Side-chain edits in a nanobody designed against a peptidase inhibitor I78 family protein

The target was a peptidase inhibitor I78 family protein, possibly a single domain of it. The site consisted mainly of a long loop and neighbouring strand residues. All structures and binding outcomes described here were predicted by computation, and none was measured.

Target sequence: MAPTQGSQDTPDRYVGLDAESAERQAHDRGWSTVRQLPPGAIITMEYRAGRLNFEVRDGTVTRAWKG

Starting nanobody: QVKLQESGGGLVQPGESLTLSCAVSVRLSDLLGIGWYRQAPGKQREMVASITSLDRTKYLDSVKGRFTVSRDNTKNTVKLQMNSLKPEDTAIYYCNAAYVESGELHNYWGQGTQVTVSS

Co-folded model of the target and the binder:
């Protein structure tokens, strides 16, 4: 069975990367959508399959998680 | 594991105030966000108020102007000041914390505290 989009990827790999480069790499690895958020952004409980989230400070990914 | 404990619920008359408190077992700055939800019998749980590590807040429209969420990082607590309470505010109130670990968003919940506004 093929994995779902991004299911085999480890979001932690993007932490510390330049956000623009991280987004390109994420798309290359099968994530459908990348959402970049500033620190302190309001987060809902919405979960979207295939979405990778980055918390970005000063152009650098500080946290990453799927959903 | 993040642990949450609510307190401050009770039975009050319409128009009265209550302050709910949520004690959190980790530093509030380590959370992605924290908030208050409520669930009345036969209804779905709904977000009431949330606050982020940068004090950005969001409120359910029906409580806006009456409820205020705030945090105290030194005591690792989040408070919900509820003014001008109405019977429709009757519910179990839950504290929720969002925490990212190993690329996953985790939602932790407290046990809830009952708020009853007599009709």
């Amino acid at each position: 069975m093929a994995p779902t989009q991004g299911s085999q990827d480890t979001p932690d790999r993007y932490v510390g990367l330049d956000a623009e480069s991280a987004e390109r790499q994420a798309h290359d690895r099968g994530w459908s959508t990348v959402r970049q958020l500033p620190p302190g952004a309001i987060i809902t409980m919405e979960y979207r399959a295939g979405r990778l989230n980055f918390e970005v400070r000063d152009g650098t990914v500080t946290r990453a998680w799927k959903g | 594991q993040v642990k949450l404990q609510e307190s401050g619920g009770g039975l009050v008359q319409p128009g009265e105030s209550l302050t709910l408190s949520c004690a959190v077992s980790v530093r509030l700055s380590d959370l992605l966000g924290i908030g208050w939800y409520r669930q009345a019998p036969g209804k779905q749980r709904e977000m009431v108020a949330s606050i982020t590590s940068l004090d950005r807040t969001k409120y359910l429209d029906s409580v806006k102007g009456r409820f205020t969420v705030s945090r105290d990082n030194t005591k690792n607590t989040v408070k919900l000041q509820m003014n001008s309470l109405k019977p429709e505010d009757t519910a179990i109130y839950y504290c929720n914390a969002a925490y990212v670990e190993s690329g996953e968003l985790h939602n932790y919940w407290g046990q809830g505290t009952q708020v009853t506004v007599s009709s």

Numbering is sequential along each chain. In the starting model, the binder's CDR2 lay against target Pro39, Gly40 and Ile42, its CDR1 against Ile43, Arg63 and Trp65, and its CDR3 against Asp12, Trp65 and Lys66. Framework residues Tyr37 and Trp109 met target Met45. Each mutant was made from, and compared with, the best design so far.

The first mutant combined L31G in CDR1 with V100I and N107V in CDR3, and predicted binding fell sharply. Binder Val100 had rested on target Trp65, while Leu31 and Asn107 had only grazed target Arg63 and Met45, respectively. The mutant could not be placed reliably, so its contacts offered no explanation.

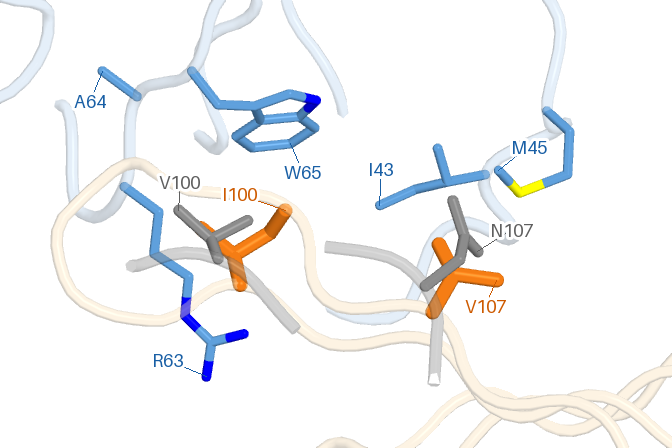
V100I and N107V near target Ile43, Met45 and Trp65, with old side chains in gray, new ones in orange and target residues in blue. Each close-up shows one of several predicted models, with close polar atoms joined by dashes; the text counts only contacts that most of the models share.

The binder bearing L31D and G103Y was predicted to underperform the starting design by a wide margin, and its position was uncertain. Binder Gly103 had formed backbone hydrogen bonds with target Asp12 and Lys66. An aromatic ring may have crowded this close approach, although the charge added at position 31 could also have contributed.

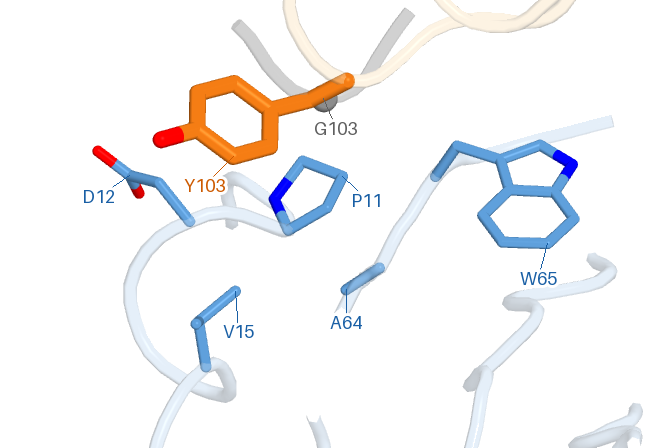
G103Y near target Pro11, Asp12 and Trp65.

The L31M and L54D mutant was classed as strongly reducing predicted affinity. Binder Met31 skimmed target Arg63 much as leucine had. In CDR2, Leu54 had covered target Pro39 and Gly40, whereas Asp54 reached only Gly40, suggesting that a short, charged side chain suited this nonpolar patch poorly. Binder Arg56 gained contact with Gly40, and Asn107 replaced Trp109 against Met45.

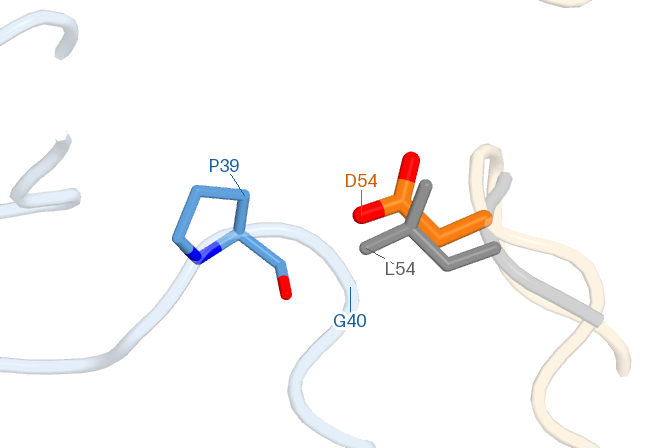
L54D beside target Pro39 and Gly40.

Next to the starting design, the mutant with L54T and V100L was expected to bind far worse. No dependable complex emerged. Threonine shortened the side chain covering target Pro39 and Gly40, and leucine reshaped the one on Trp65, so either could have spoiled the fit.

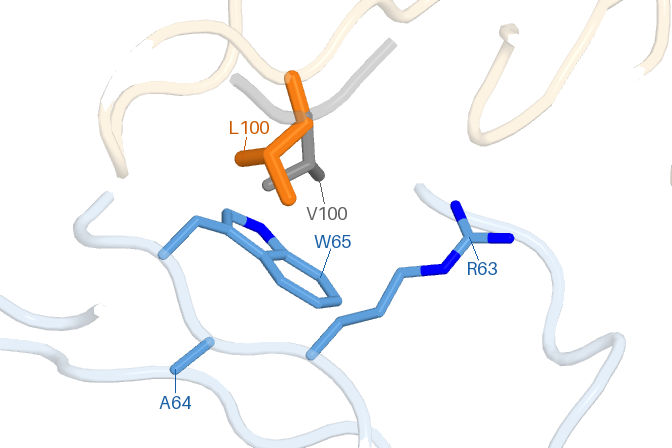
V100L near target Arg63, Ala64 and Trp65.

V100E with G103F gave a much worse predicted binder, with no trustworthy placement. A carboxylate was plausibly a poor substitute for valine against target Trp65, and phenylalanine added bulk where the CDR3 backbone had approached Asp12 and Lys66.

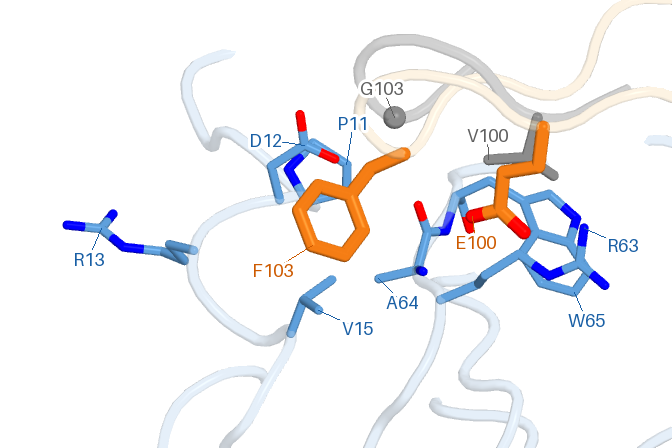
G103F and V100E, laid onto the earlier design's pose, near target Asp12, Arg63 and Trp65.

With L32F in CDR1 and S102N and L105Q in CDR3, predicted binding moved upward. Binder Leu32 had contacted target Ile43 and Trp65, and Phe32 now lay against Arg63 and Trp65. Leu105 had simply leaned on Trp65, whereas Gln105 hydrogen-bonded to that residue and to the Thr44 backbone, and paired its own backbone with that of Lys66. Ser102 had brushed target Asp12, but Asn102 had no steady partner.

Elsewhere, binder Tyr37 gained a hydrogen bond to the Met45 backbone, Ser50 met Ile42 and Arg56 met Gly40, while the bonds from binder Asp30 to Arg63 and Gly103 to Asp12 disappeared. The glutamine's amide probably helped by satisfying polar groups that leucine could not, but no edit was tested alone. All three were carried forward in the new best design so far.

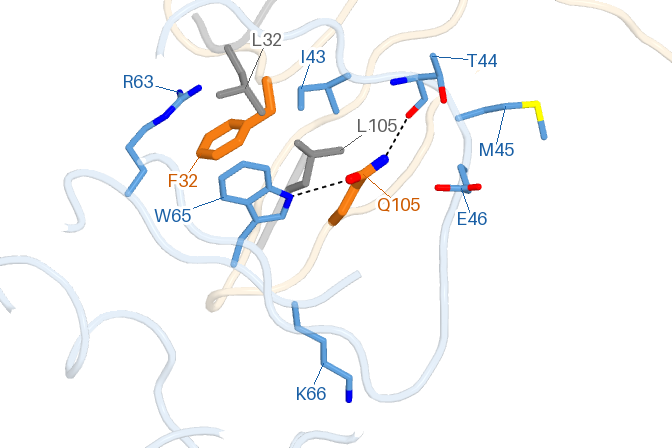
L105Q and L32F near target Thr44, Arg63, Trp65 and Lys66.

The binder bearing G33P, V100I and G103R greatly underperformed that design in prediction, and its orientation was unresolved. Binder Gly33 had sat at the edge of target Ile43, and Gly103 had bonded to the Lys66 backbone. Replacing both glycines may have restricted the loops' shapes, while isoleucine added bulk against Trp65.

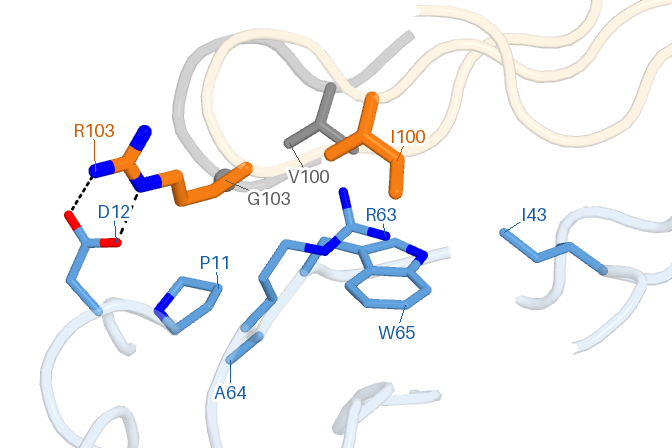
G103R and V100I near target Pro11, Asp12 and Trp65.

The mutant with S50G, T52E and G103N was classed as markedly affinity-reducing in the model, which gave no reliable complex. Binder Ser50 and Thr52 had both touched target Ile42, and Thr52 had hydrogen-bonded to the Gly40 backbone. Glutamate cannot ordinarily donate such a bond, which was one possible cause alongside the lost serine and the replacement of Gly103.

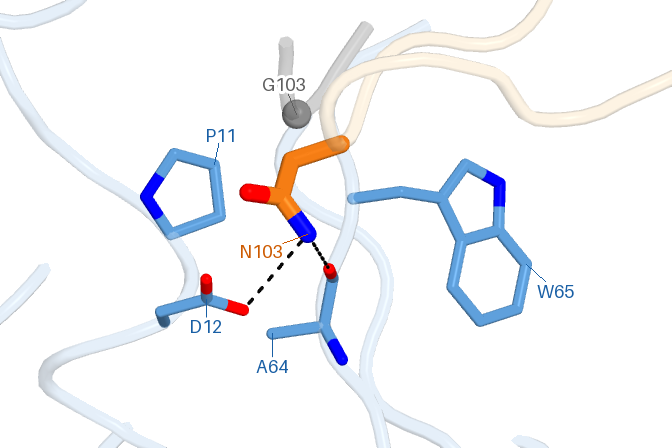
G103N near target Pro11, Asp12 and Trp65.

Next to the best design so far, the I34M and V100I mutant was expected to bind much more weakly, and it could not be positioned with confidence. Binder Ile34, in CDR1, had made only marginal contact with target Ile43. Even one extra carbon against Trp65 may have been too much, though methionine could instead have disturbed the nanobody's own packing.

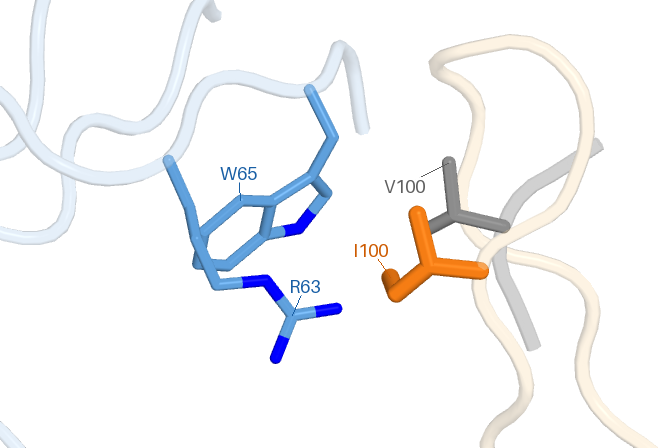
V100I beside target Arg63 and Trp65.

R56V in CDR2 with A98V in CDR3 gave a better predicted binder. Binder Arg56 had hydrogen-bonded to the target's Pro39 backbone and touched Gly40, whereas Val56 settled against Ile42. Ala98 had scarcely reached target Ile43 and Thr44, but Val98 made firm contact with Ile43. Binder Phe32 also gained contact with Ile43, and Gln105 with Tyr47. Better nonpolar coverage of the adjacent isoleucines apparently outweighed the lost hydrogen bond. Both edits were retained in the new best design so far.

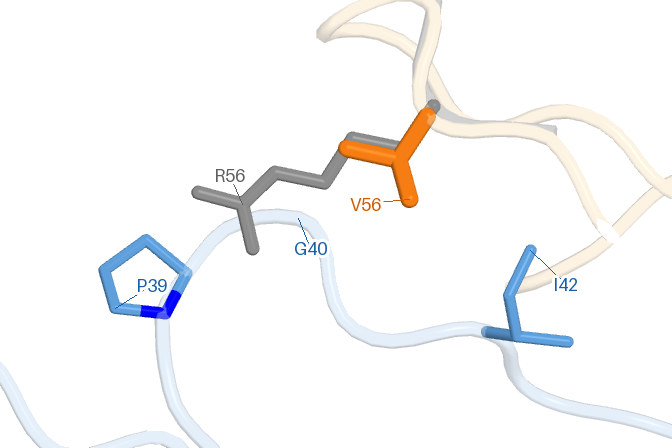
R56V near target Pro39, Gly40 and Ile42.

With Q105L and N107S, predicted binding dropped steeply. Binder Gln105 had by now been hydrogen-bonding to target Trp65 and the backbones of Thr44, Glu46 and Lys66, whereas Leu105 made only nonpolar contacts with Ile43, Met45 and Trp65. Ser107 still touched Met45 but lacked the bond Asn107 had made to its backbone. Binder Tyr37 lost Met45, and Ser50 lost Ile42. A restored bond from binder Asp30 to Arg63 and a salt bridge from Glu104 to Lys66 apparently could not replace this network.

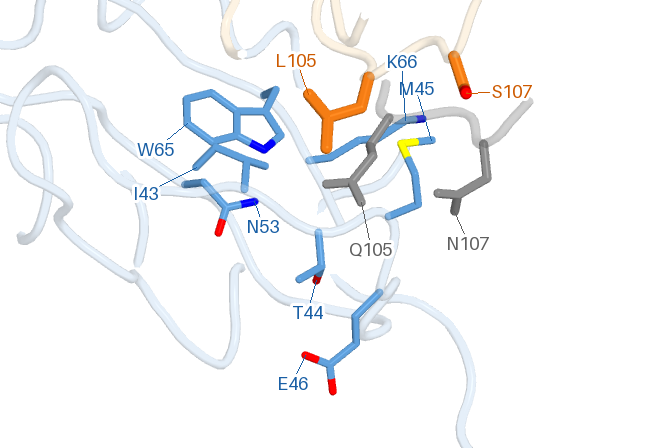
Q105L and N107S near target Thr44, Met45, Glu46 and Trp65.

The binder bearing F32Y, S50E and E104R was predicted to fall far short of the best design so far, and had no credible placement. The edits added a hydroxyl to the ring lying among target Ile43, Arg63 and Trp65, and a charge beside Ile42. They also reversed the charge of binder Glu104, which had hydrogen-bonded to Tyr47 and lain against the positive Lys66. Any of these could have been responsible.

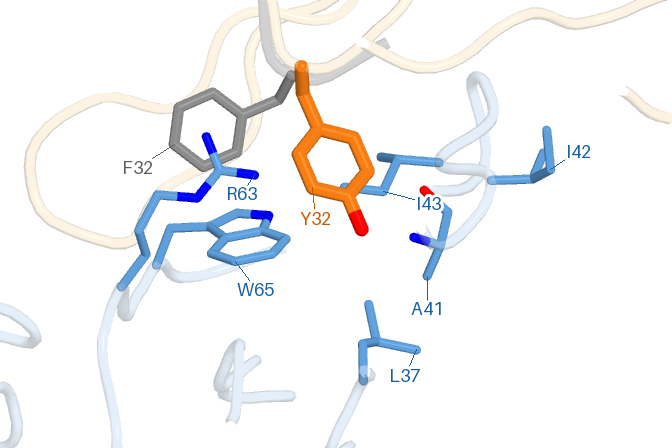
F32Y, laid onto the earlier design's pose, near target Ile43, Arg63 and Trp65.

The G103V and Q105N mutant was classed as substantially lowering predicted affinity. Binder Val103 kept the backbone bond to target Lys66 and added contact with Pro11, and Glu104 formed a salt bridge with Lys66. Asn105 also kept its backbone pairing and lay against Tyr47, Trp65 and Gly67, but lost the hydrogen bonds to Thr44, Glu46 and Trp65. An amide one carbon shorter probably could not reach those partners, although a cost from the valine was not excluded.

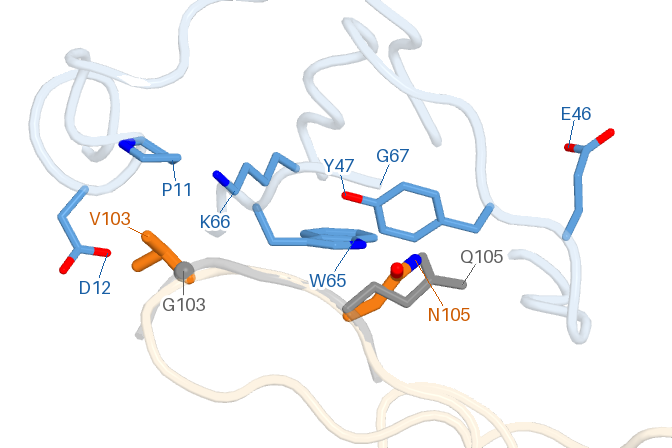
Q105N and G103V near target Pro11, Glu46, Tyr47, Trp65 and Lys66.

Next to the best design so far, the F32W and V98R mutant was expected to bind far less well, and no convincing arrangement was found. Both original side chains had touched target Ile43. A larger ring and a long, charged side chain may have overfilled this largely nonpolar region.

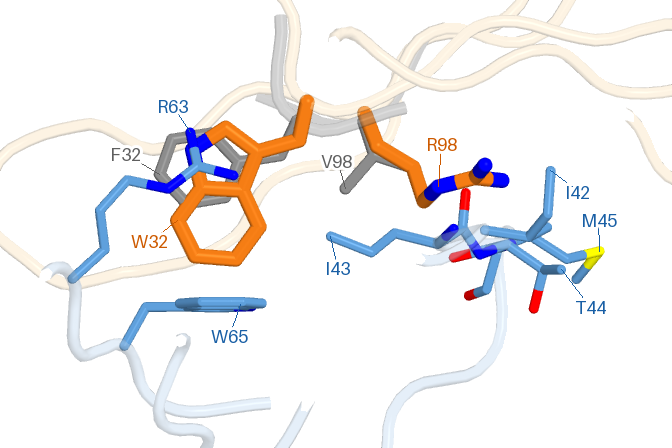
F32W and V98R, laid onto the earlier design's pose, near target Ile43, Arg63 and Trp65.

K58Y in CDR2 with V100M gave a considerably worse predicted binder, whose placement was doubtful. Binder Lys58 had lain along target Ile42, and Val100 against Trp65. The result fitted a preference for compact valine at position 100, but the tyrosine's effect could not be separated.

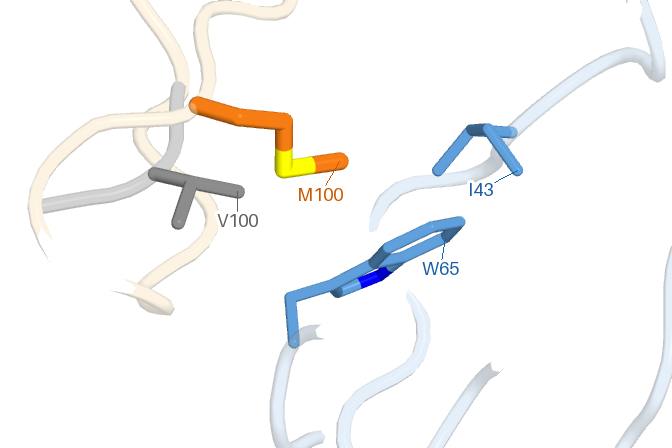
V100M near target Ile43 and Trp65.

With V98A and Q105L, predicted binding declined heavily, and the complex was not reliably modelled. The edits shortened the side chain on target Ile43 and removed the amide bonded to Thr44, Glu46 and Trp65. Both restored starting residues, which suggested that their effect depended on the other edits now present.

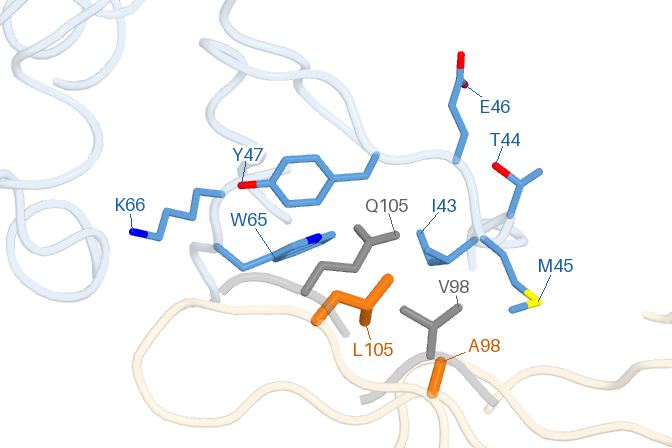
Q105L and V98A near target Ile43, Thr44, Glu46 and Trp65.

The overall best design carried L32F, R56V, A98V, S102N and L105Q. It was predicted to bind far better than the start, with a confidently modelled interface.

Final nanobody: QVKLQESGGGLVQPGESLTLSCAVSVRLSDLFGIGWYRQAPGKQREMVASITSLDVTKYLDSVKGRFTVSRDNTKNTVKLQMNSLKPEDTAIYYCNAVYVENGEQHNYWGQGTQVTVSS

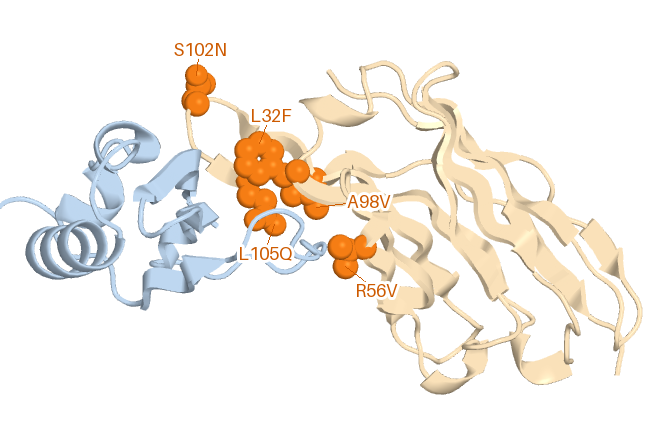
The whole final complex, with the target in pale blue, the binder in pale orange and side chains differing from the start as orange spheres.

The predictions favored close nonpolar coverage of this target, with binder Leu54 on Pro39 and Gly40, Val56 on Ile42, Val98 on Ile43, Val100 on Trp65, and Phe32 among Ile43, Arg63 and Trp65. They also favored hydrogen-bond donors that reached the target's loop backbone: Thr52 to Gly40, Tyr37 and Asn107 to Met45, and Gln105 to Thr44 and Glu46. Binder Gly103 and Gln105 paired with the Lys66 backbone, and Glu104 bonded to Tyr47. Although edits were only tested in combination, the predictions argued against adding charge on the nonpolar patches, enlarging Phe32, replacing Val100 or Gly103, and shortening or removing the amide side chain of Gln105.